Scientist: A glutamate on a loop of the target, a PqqD family protein from an Omnitrophica bacterium, lies between the antibody's heavy and light chains, in a site rich in acidic residues.

The target sequence is: MSPDLFQAKISRNPKVAWQKIEDKIVAVHPEKRRIHIIYDSGVSIWEALAKPKRFEEIVDFILEDYEVGENIVNKDVGNFLKVLKDKELISLEE

The starting Fv is: VH: QVQLVQSGAEVKKPGASVKVSCKASGYTFTRSYIHWVRQAPGQGLEYMGWIKPGSGRTNYAQKFQGRVTMTRDTSISTVYMEVRRLRSDDTAVYYCATVVKRQRVWGQGTLVTVSS VL: DIVMTQSPSSLSASVGDRVTITCRASQNVRNYLHWYQHEPGKAPKLLIYAASKLAGGVTSRFSGSGSGTDFTLTISTLQPEDFATYYCLQTRFSPLTFGGGTKVDIK

Co-folded model of the target and the binder:
Amino acid sequence: MSPDLFQAKISRNPKVAWQKIEDKIVAVHPEKRRIHIIYDSGVSIWEALAKPKRFEEIVDFILEDYEVGENIVNKDVGNFLKVLKDKELISLEE
Amino acid sequence: QVQLVQSGAEVKKPGASVKVSCKASGYTFTRSYIHWVRQAPGQGLEYMGWIKPGSGRTNYAQKFQGRVTMTRDTSISTVYMEVRRLRSDDTAVYYCATVVKRQRVWGQGTLVTVSS
Amino acid sequence: DIVMTQSPSSLSASVGDRVTITCRASQNVRNYLHWYQHEPGKAPKLLIYAASKLAGGVTSRFSGSGSGTDFTLTISTLQPEDFATYYCLQTRFSPLTFGGGTKVDIK
């Protein structure tokens, strides 16, 4: 059973090595040794996680940059966080 | 610096279509949204919708659903906004705009005149 | 869509006057409310963002206040260059919506 994305405190997985290169995030999964590239608006979501945040706080951070409406950003942030969770690039804490 | 440059003025007949371009420079094109706003003579600013250049996904204000199409060409950092089945009340100055590092940047505007 | 009701629709004022313009949202938009200055033939210019924050390069004669549904733009001492139309814009919900505008004319 996994913590609920929409209620948990979300952070970058501290075991993931990553670096920002030319406005992209290059991340290496600690166990699978796979390289993951985060680009476009996903970089902003990764940057929001410089400090642990709840879902709503990530959305507010993104709204300052993108101004496309909470209804759009909620969906996009939620979908992207699910991808990051599935790739084990983030940690959830209730 | 961040700049949006639009195509020139157009004169069209009712029933025709118009396609306005907006070329972006000075930032990562795919890391933004491009908004379109218009102003008809004697009227206020009217929001039309946005396109996300990285994916091509669009969102249109309800009034423009079905008549407006926004597209992009990432190889030349350009978005396009097309209005079909033009009517005289589509006469307006059309603007593209974006937000980059919390600054709102606007194109210079494109006058589209629809007359018989 | 969120309706933004702006008042007055127009006003006349003298140089030196204090001018107050209001904007009411049909739903709570928190502080995702911005004020623009617009002159025909030019691109709109951001004055105030996030309800009360002054945009870069904008004179401190402009200020904004409010949150939720009721917002105010104030010009403390009207200058000749301030004759324009002013718009509020909400960005909490897509589609974004502008207020109807307030035209400020000099007497």
């Amino acid at each position: 059973m996994s913590p609920d994305l929409f209620q948990a405190k979300i952070s970058r997985n501290p075991k993931v090595a990553w670096q920002k290169i030319e406005d992209k995030i290059v991340a290496v999964h600690p166990e699978k040794r796979r390289i993951h590239i985060i680009y476009d608006s996903g970089v902003s979501i990764w940057e929001a996680l410089a400090k642990p945040k709840r879902f709503e706080e990530i959305v507010d951070f993104i709204l300052e940059d993108y101004e496309v409406g909470e209804n759009i950003v909620n969906k996009d942030v939620g979908n992207f966080l699910k991808v990051l969770k599935d790739k084990e690039l983030i940690s959830l804490e209730e | 610096q961040v700049q949006l440059v639009q195509s020139g003025a157009e004169v069209k007949k009712p029933g025709a279509s118009v396609k306005v371009s907006c070329k972006a420079s000075g930032y990562t094109f795919t890391r933004s949204y491009i908004h379109w706003v218009r102003q008809a003579p004697g009227q206020g600013l009217e929001y039309m919708g946005w396109i996300k250049p990285g994916s091509g996904r669009t969102n249109y204000a309800q009034k423009f659903q079905g008549r407006v199409t926004m597209t992009r060409d990432t190889s030349i950092s350009t978005v396009y906004m097309e209005v079909r089945r033009l009517r005289s009340d589509d006469t307006a100055v059309y603007y593209c705009a974006t937000v980059v590092k919390r600054q709102r940047v606007w194109g210079q505007g494109t006058l589209v005149t629809v007359s018989s | 869509d969120i309706v933004m009701t702006q008042s007055p629709s127009s006003l006349s004022a003298s140089v030196g006057d204090r001018v107050t313009i209001t904007c009411r949202a049909s739903q709570n938009v928190r502080n995702y409310l911005h004020w623009y200055q617009h002159e025909p033939g030019k691109a709109p210019k951001l004055l105030i963002y996030a309800a009360s924050k002054l945009a870069g390069g904008v004179t401190s004669r402009f200020s904004g206040s409010g949150s939720g549904t009721d917002f105010t733009l104030t010009i403390s001492t009207l200058q000749p260059e301030d004759f324009a139309t002013y718009y509020c814009l909400q960005t909490r919900f897509s589609p974004l919506t502008f207020g109807g505008g307030t035209k400020v004319d000099i007497k």

That glutamate is E67, numbering sequentially along each chain. What is our evidence?

Colleague: Every structure and every conclusion about binding here is computed, not measured. Antibody residues are marked heavy or light, and their partners belong to the target. The template is the best design so far.

Scientist: What about heavy T30K in CDR-H1 with light R92S in CDR-L3?

Colleague: Predicted binding is weaker. Heavy position 30 loses its hydrogen bond to D40, and light position 92 trades a salt bridge with E70 for a hydrogen bond. Either could matter.

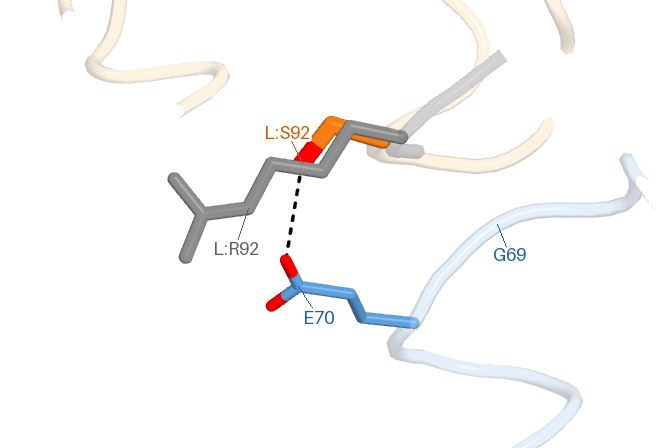
Light R92S near target G69 and E70, with the old side chain gray, the new one orange and target residues blue. These views use one predicted model apiece and draw its polar contacts as dashes; only those that persist from model to model count as bonds in the text.

Scientist: And heavy N59L in CDR-H2?

Colleague: It is predicted to strengthen binding, and joins the template. Both side chains only graze I72, so direct contacts explain little. Elsewhere, light R30 gains a salt bridge with E70, and light F93 rests against N71.

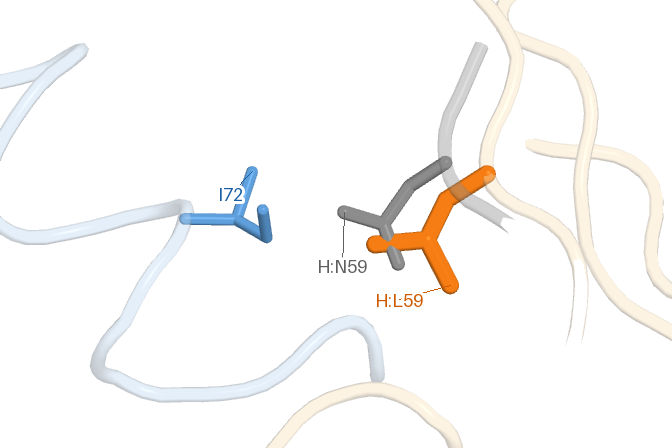
Heavy N59L near target I72.

Scientist: Heavy Y33R in CDR-H1 with heavy R57N in CDR-H2?

Colleague: Predicted binding is much weaker. The salt bridge to D76 passes from heavy position 57 to 33, but the tyrosine's packing against Y66 goes, and heavy W50 leaves V68. Relocating the charge apparently fails to compensate.

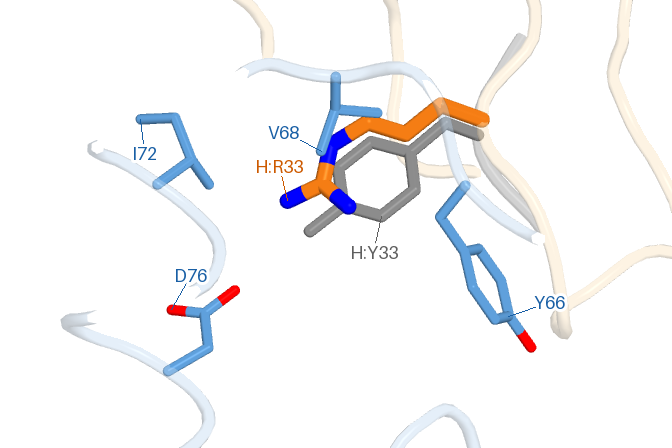
Heavy Y33R with target Y66, V68, I72 and D76.

Scientist: Heavy R102Y in CDR-H3 with light H34Y in CDR-L1?

Colleague: This mutant is predicted to be very damaging. Light Y34 gains a hydrogen bond to E67, but neutral heavy Y102 gives up salt bridges to the helical E64 and D65, a plausible cost.

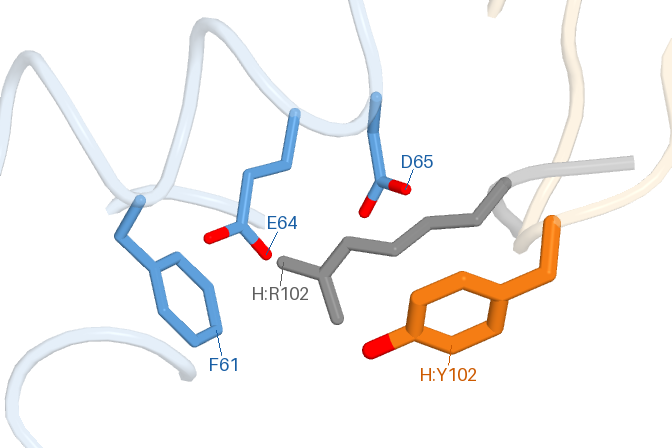
Heavy R102Y with target F61, E64 and D65.

Scientist: Heavy R31N in CDR-H1, with the reversion heavy L59N?

Colleague: They are predicted to weaken binding greatly. Heavy R31 forms salt bridges with D23 and E47, hydrogen-bonds to S44 and packs against V43. The shorter, uncharged asparagine loses these, despite bonding to S41 and Y66. The reversion also undoes an earlier gain.

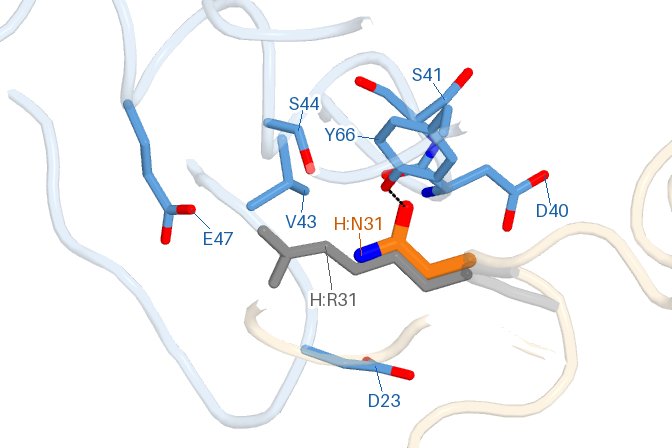
Heavy R31N with target D23, D40, S41, E47 and Y66.

Scientist: Heavy S32Y in CDR-H1 with heavy R104H in CDR-H3?

Colleague: The pair is predicted to be advantageous, and both enter the template. Heavy Y32 packs against Y66, which serine hardly reaches. Heavy H104 swaps a salt bridge with E67 for a hydrogen bond and packing. Closer packing may help, though neither replacement is isolated.

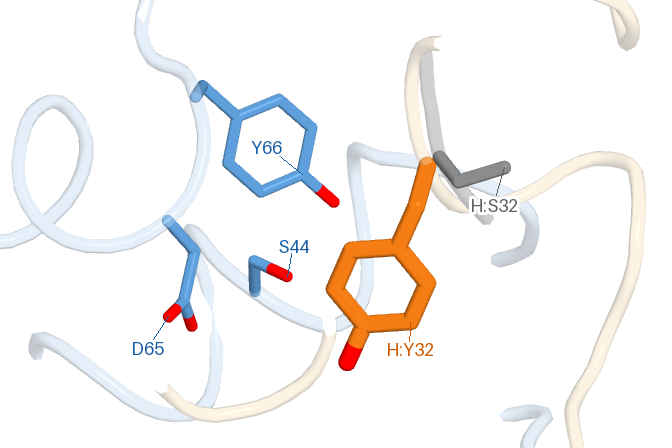
Heavy S32Y with target S44, D65 and Y66.

Scientist: Light T91F and light S94A, both in CDR-L3?

Colleague: They are predicted to be tolerated, leaving the template unchanged. Light F91 still lies against E67 and adds a backbone hydrogen bond with G69. Alanine loses serine's bond to the V68 backbone, but heavy W50 makes one, perhaps compensating.

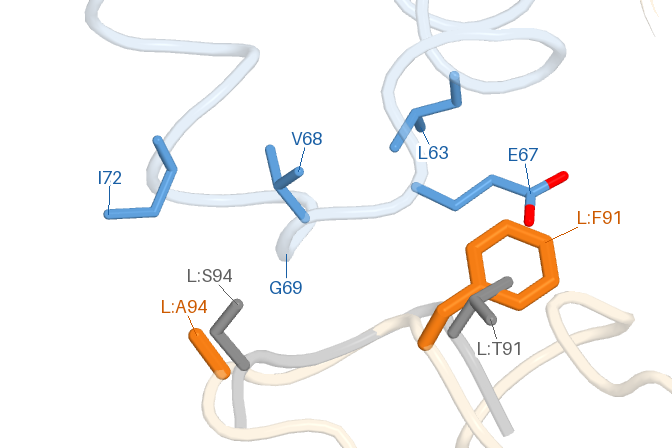
Light T91F and S94A with target E67, V68, G69 and I72.

Scientist: Light Y32F in CDR-L1, again with light S94A?

Colleague: Predicted binding is about the same, so the template stays. Phenylalanine loses the hydrogen bond to D60 but keeps the ring against L63, suggesting the hydroxyl is dispensable. Heavy W50 again bonds to V68.

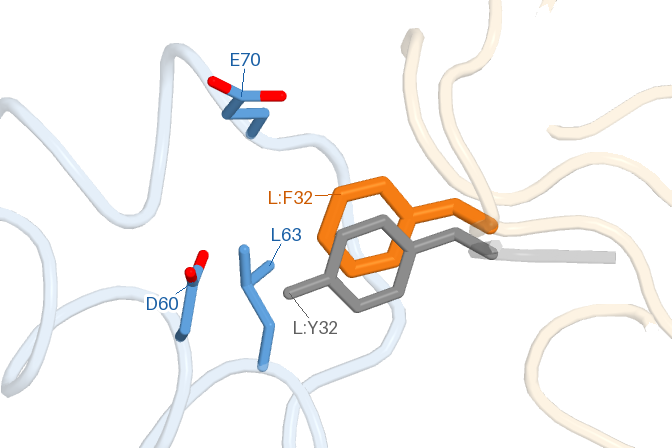
Light Y32F with target D60, L63 and E70.

Scientist: Heavy T30D with heavy R102T?

Colleague: These are predicted to weaken binding. Aspartate loses the hydrogen bond to D40 and brings a like charge near it. Threonine keeps the backbone bond to D65 but loses arginine's salt bridge and packing with E64.

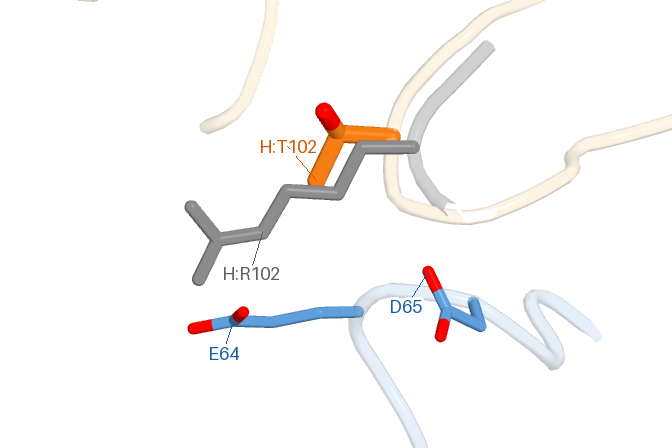
Heavy R102T with target E64 and D65.

Scientist: Heavy R31S with light S94Y?

Colleague: Predicted binding is far weaker. Heavy S31 keeps contact with D40 and Y66 but forfeits both salt bridges. Light Y94 loses the bond to the V68 backbone and only skims that loop.

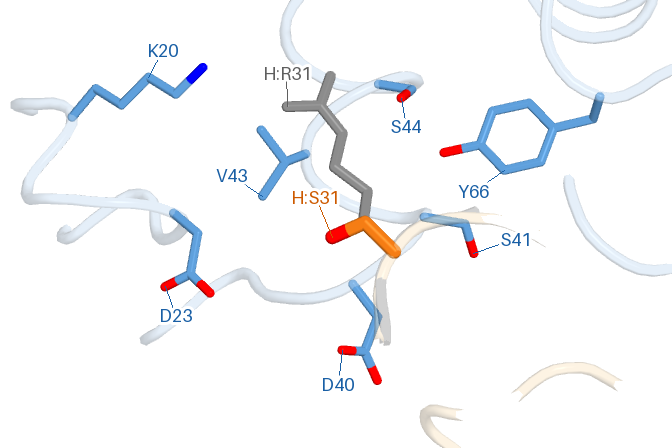
Heavy R31S with target D23, D40, S44 and Y66.

Scientist: Light H34Y with light S94D?

Colleague: The combination is predicted to be highly damaging. Light Y34 bonds to E67, and light D94 bonds to the backbone of G69 instead of V68. However, heavy V99, K101 and R102 lose contacts with D65, so the local gains may displace CDR-H3.

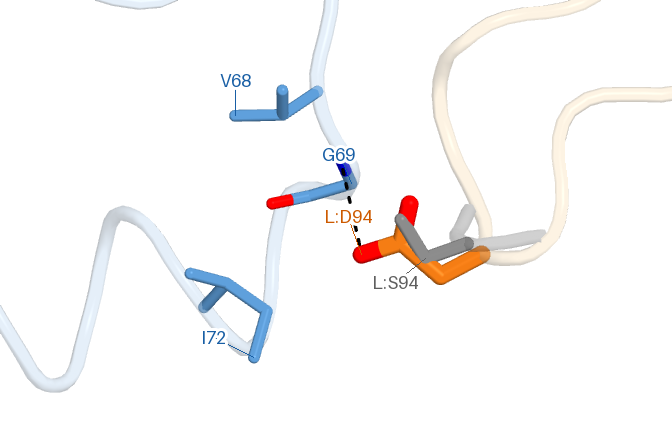
Light S94D with target V68, G69 and I72.

Scientist: Heavy Y33D with light F93A in CDR-L3?

Colleague: Predicted binding is stronger, and both are carried forward. Heavy D33 gives up packing against Y66 and V68, while light position 93 scarcely meets G69 before or after. Heavy H35 now packs against E67. Smaller side chains might let the loop settle differently, but the contacts offer no clear explanation.

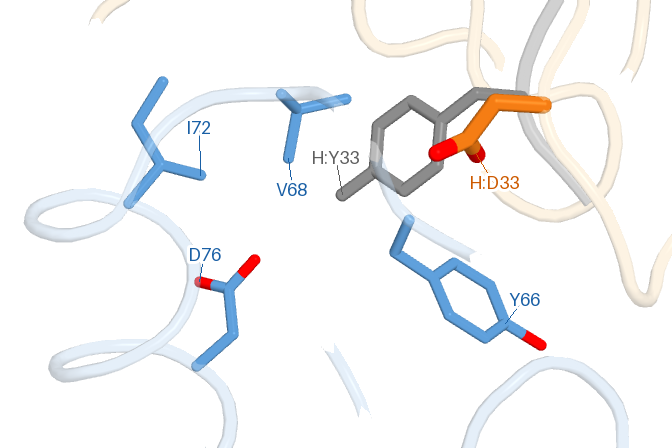
Heavy Y33D with target Y66, V68, I72 and D76.

Scientist: Heavy T30S alone?

Colleague: It is predicted to be tolerated, and the template keeps threonine. Serine preserves the hydrogen bond to D40, so the methyl group seems unimportant.

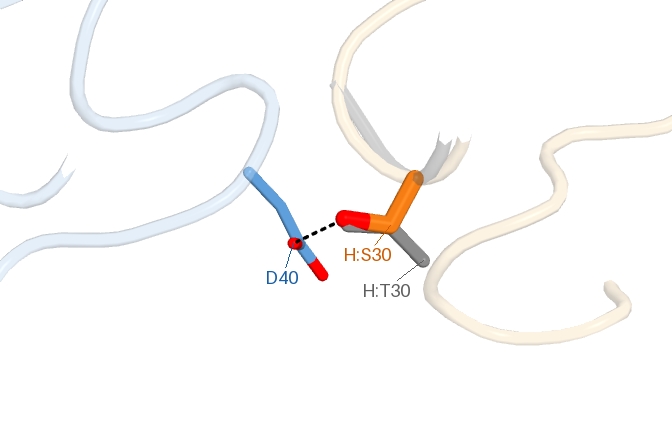
Heavy T30S beside target D40.

Scientist: Heavy R31A with heavy V100A in CDR-H3?

Colleague: They are predicted to weaken binding severely, and no reliable bound arrangement emerges. Heavy V100 only brushes D65 in the template, so losing arginine's network is the likelier cause.

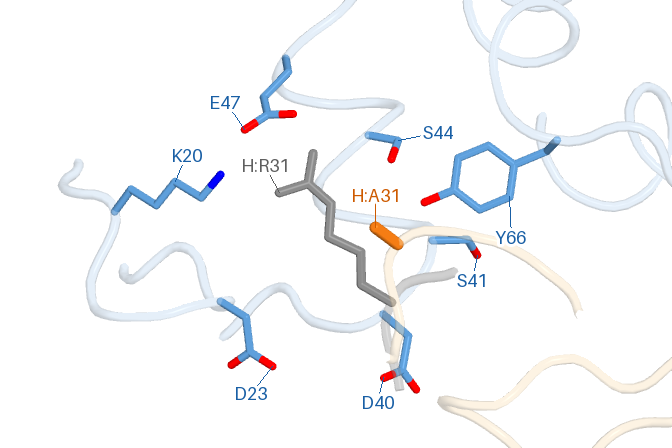
Heavy R31A with target D23, D40, S44 and E47.

Scientist: Heavy T30R with light S94T?

Colleague: Predicted binding is much weaker, even though heavy R30 replaces its hydrogen bond to D40 with a salt bridge. Light T94 trades the V68 backbone bond for packing against I72, and heavy R31 and R102 lose packing with D23 and E64. Opposite charges alone seem insufficient.

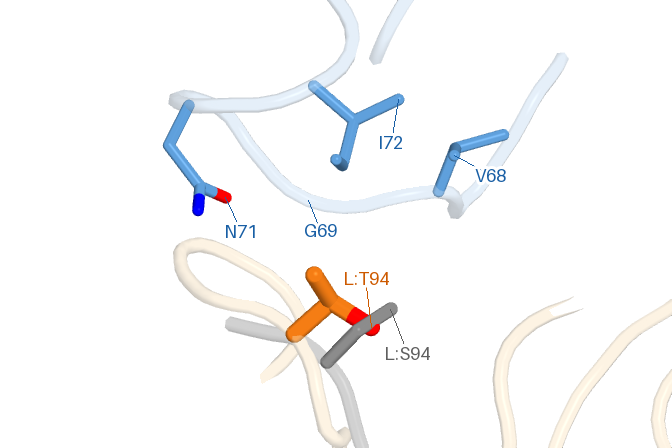
Light S94T with target V68, G69, N71 and I72.

Scientist: Light S94Y by itself?

Colleague: It is predicted to be damaging. The V68 backbone bond disappears, and the ring finds little to rest on. Since mutants with alanine here are tolerated, bulk may matter more than the missing bond.

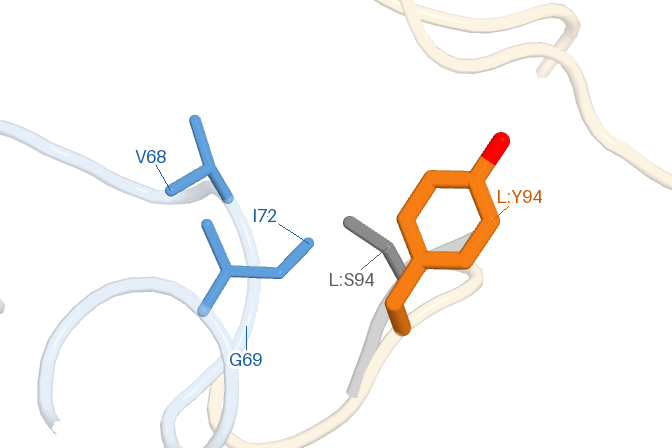
Light S94Y with target V68 and G69.

Scientist: Heavy K52R in CDR-H2 with light T91F?

Colleague: Predicted binding is essentially unchanged, and neither is kept. Arginine forms a salt bridge with D76, which lysine barely reaches in this template. Light F91 stays against E67, while light H34 gains contact with that glutamate and heavy H35 and light L96 lose it, perhaps an even exchange.

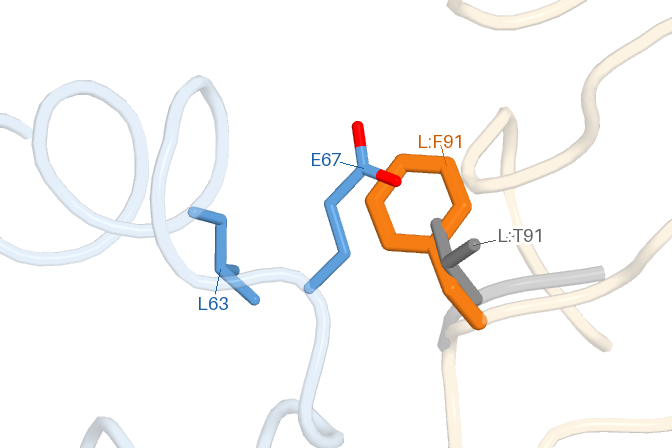
Light T91F with target L63 and E67.

Scientist: Heavy V99E in CDR-H3?

Colleague: It is predicted to be severely damaging, and the complex cannot be modelled with confidence. Valine packs against D65, so glutamate would probably be repelled by that residue and the nearby E64 and E67.

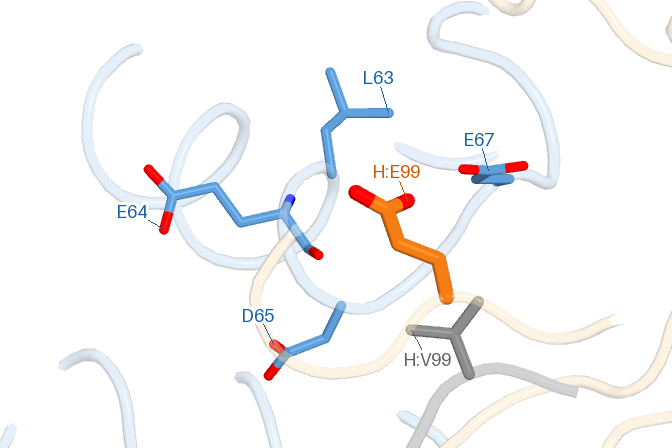
Heavy V99E with target L63, E64, D65 and E67.

Scientist: Which design is best overall?

Colleague: The template carrying heavy S32Y, Y33D, N59L and R104H with light F93A. Its predicted binding is much stronger than the starting design's, and its interface is confidently modelled.

Its sequences are: VH: QVQLVQSGAEVKKPGASVKVSCKASGYTFTRYDIHWVRQAPGQGLEYMGWIKPGSGRTLYAQKFQGRVTMTRDTSISTVYMEVRRLRSDDTAVYYCATVVKRQHVWGQGTLVTVSS VL: DIVMTQSPSSLSASVGDRVTITCRASQNVRNYLHWYQHEPGKAPKLLIYAASKLAGGVTSRFSGSGSGTDFTLTISTLQPEDFATYYCLQTRASPLTFGGGTKVDIK

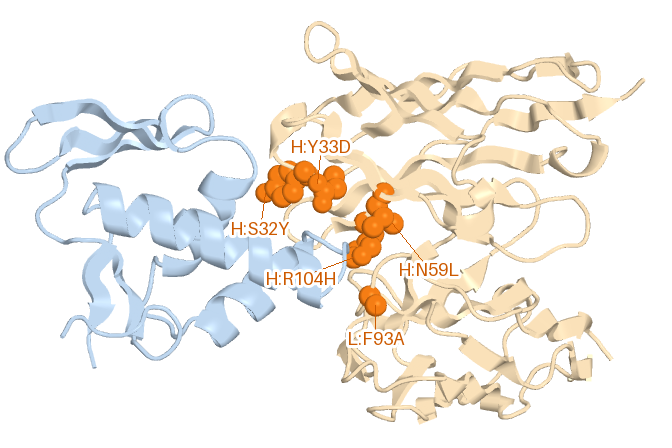
The final complex, with the target pale blue, the binder pale orange and side chains differing from the start as orange spheres.

Scientist: So what does this target want from a binder?

Colleague: The predictions favor well-placed positive charges. Heavy R31 reaches D23 and E47, and heavy R102 lies against E64 and D65. Every mutant replacing either fares worse, though each carries a second replacement. Heavy R57 and light R30 and R92 supply further salt bridges to D76, D60 and E70.

Around the target's loop, they favor close packing: heavy Y32 against Y66, heavy W50 against V68 and I72, and heavy H35 and light L96 against E67, with heavy H104 hydrogen-bonding to it. An aromatic ring at light 32 suits L63, a small hydroxyl-bearing residue at heavy 30 suits D40, and serine or alanine suits light 94.

They argue against glutamate at heavy 99 and tyrosine at light 94, and less directly against tyrosine at light 34 and charges at heavy 30. Position seems to matter more than overall charge, since the best design loses an arginine and gains an aspartate.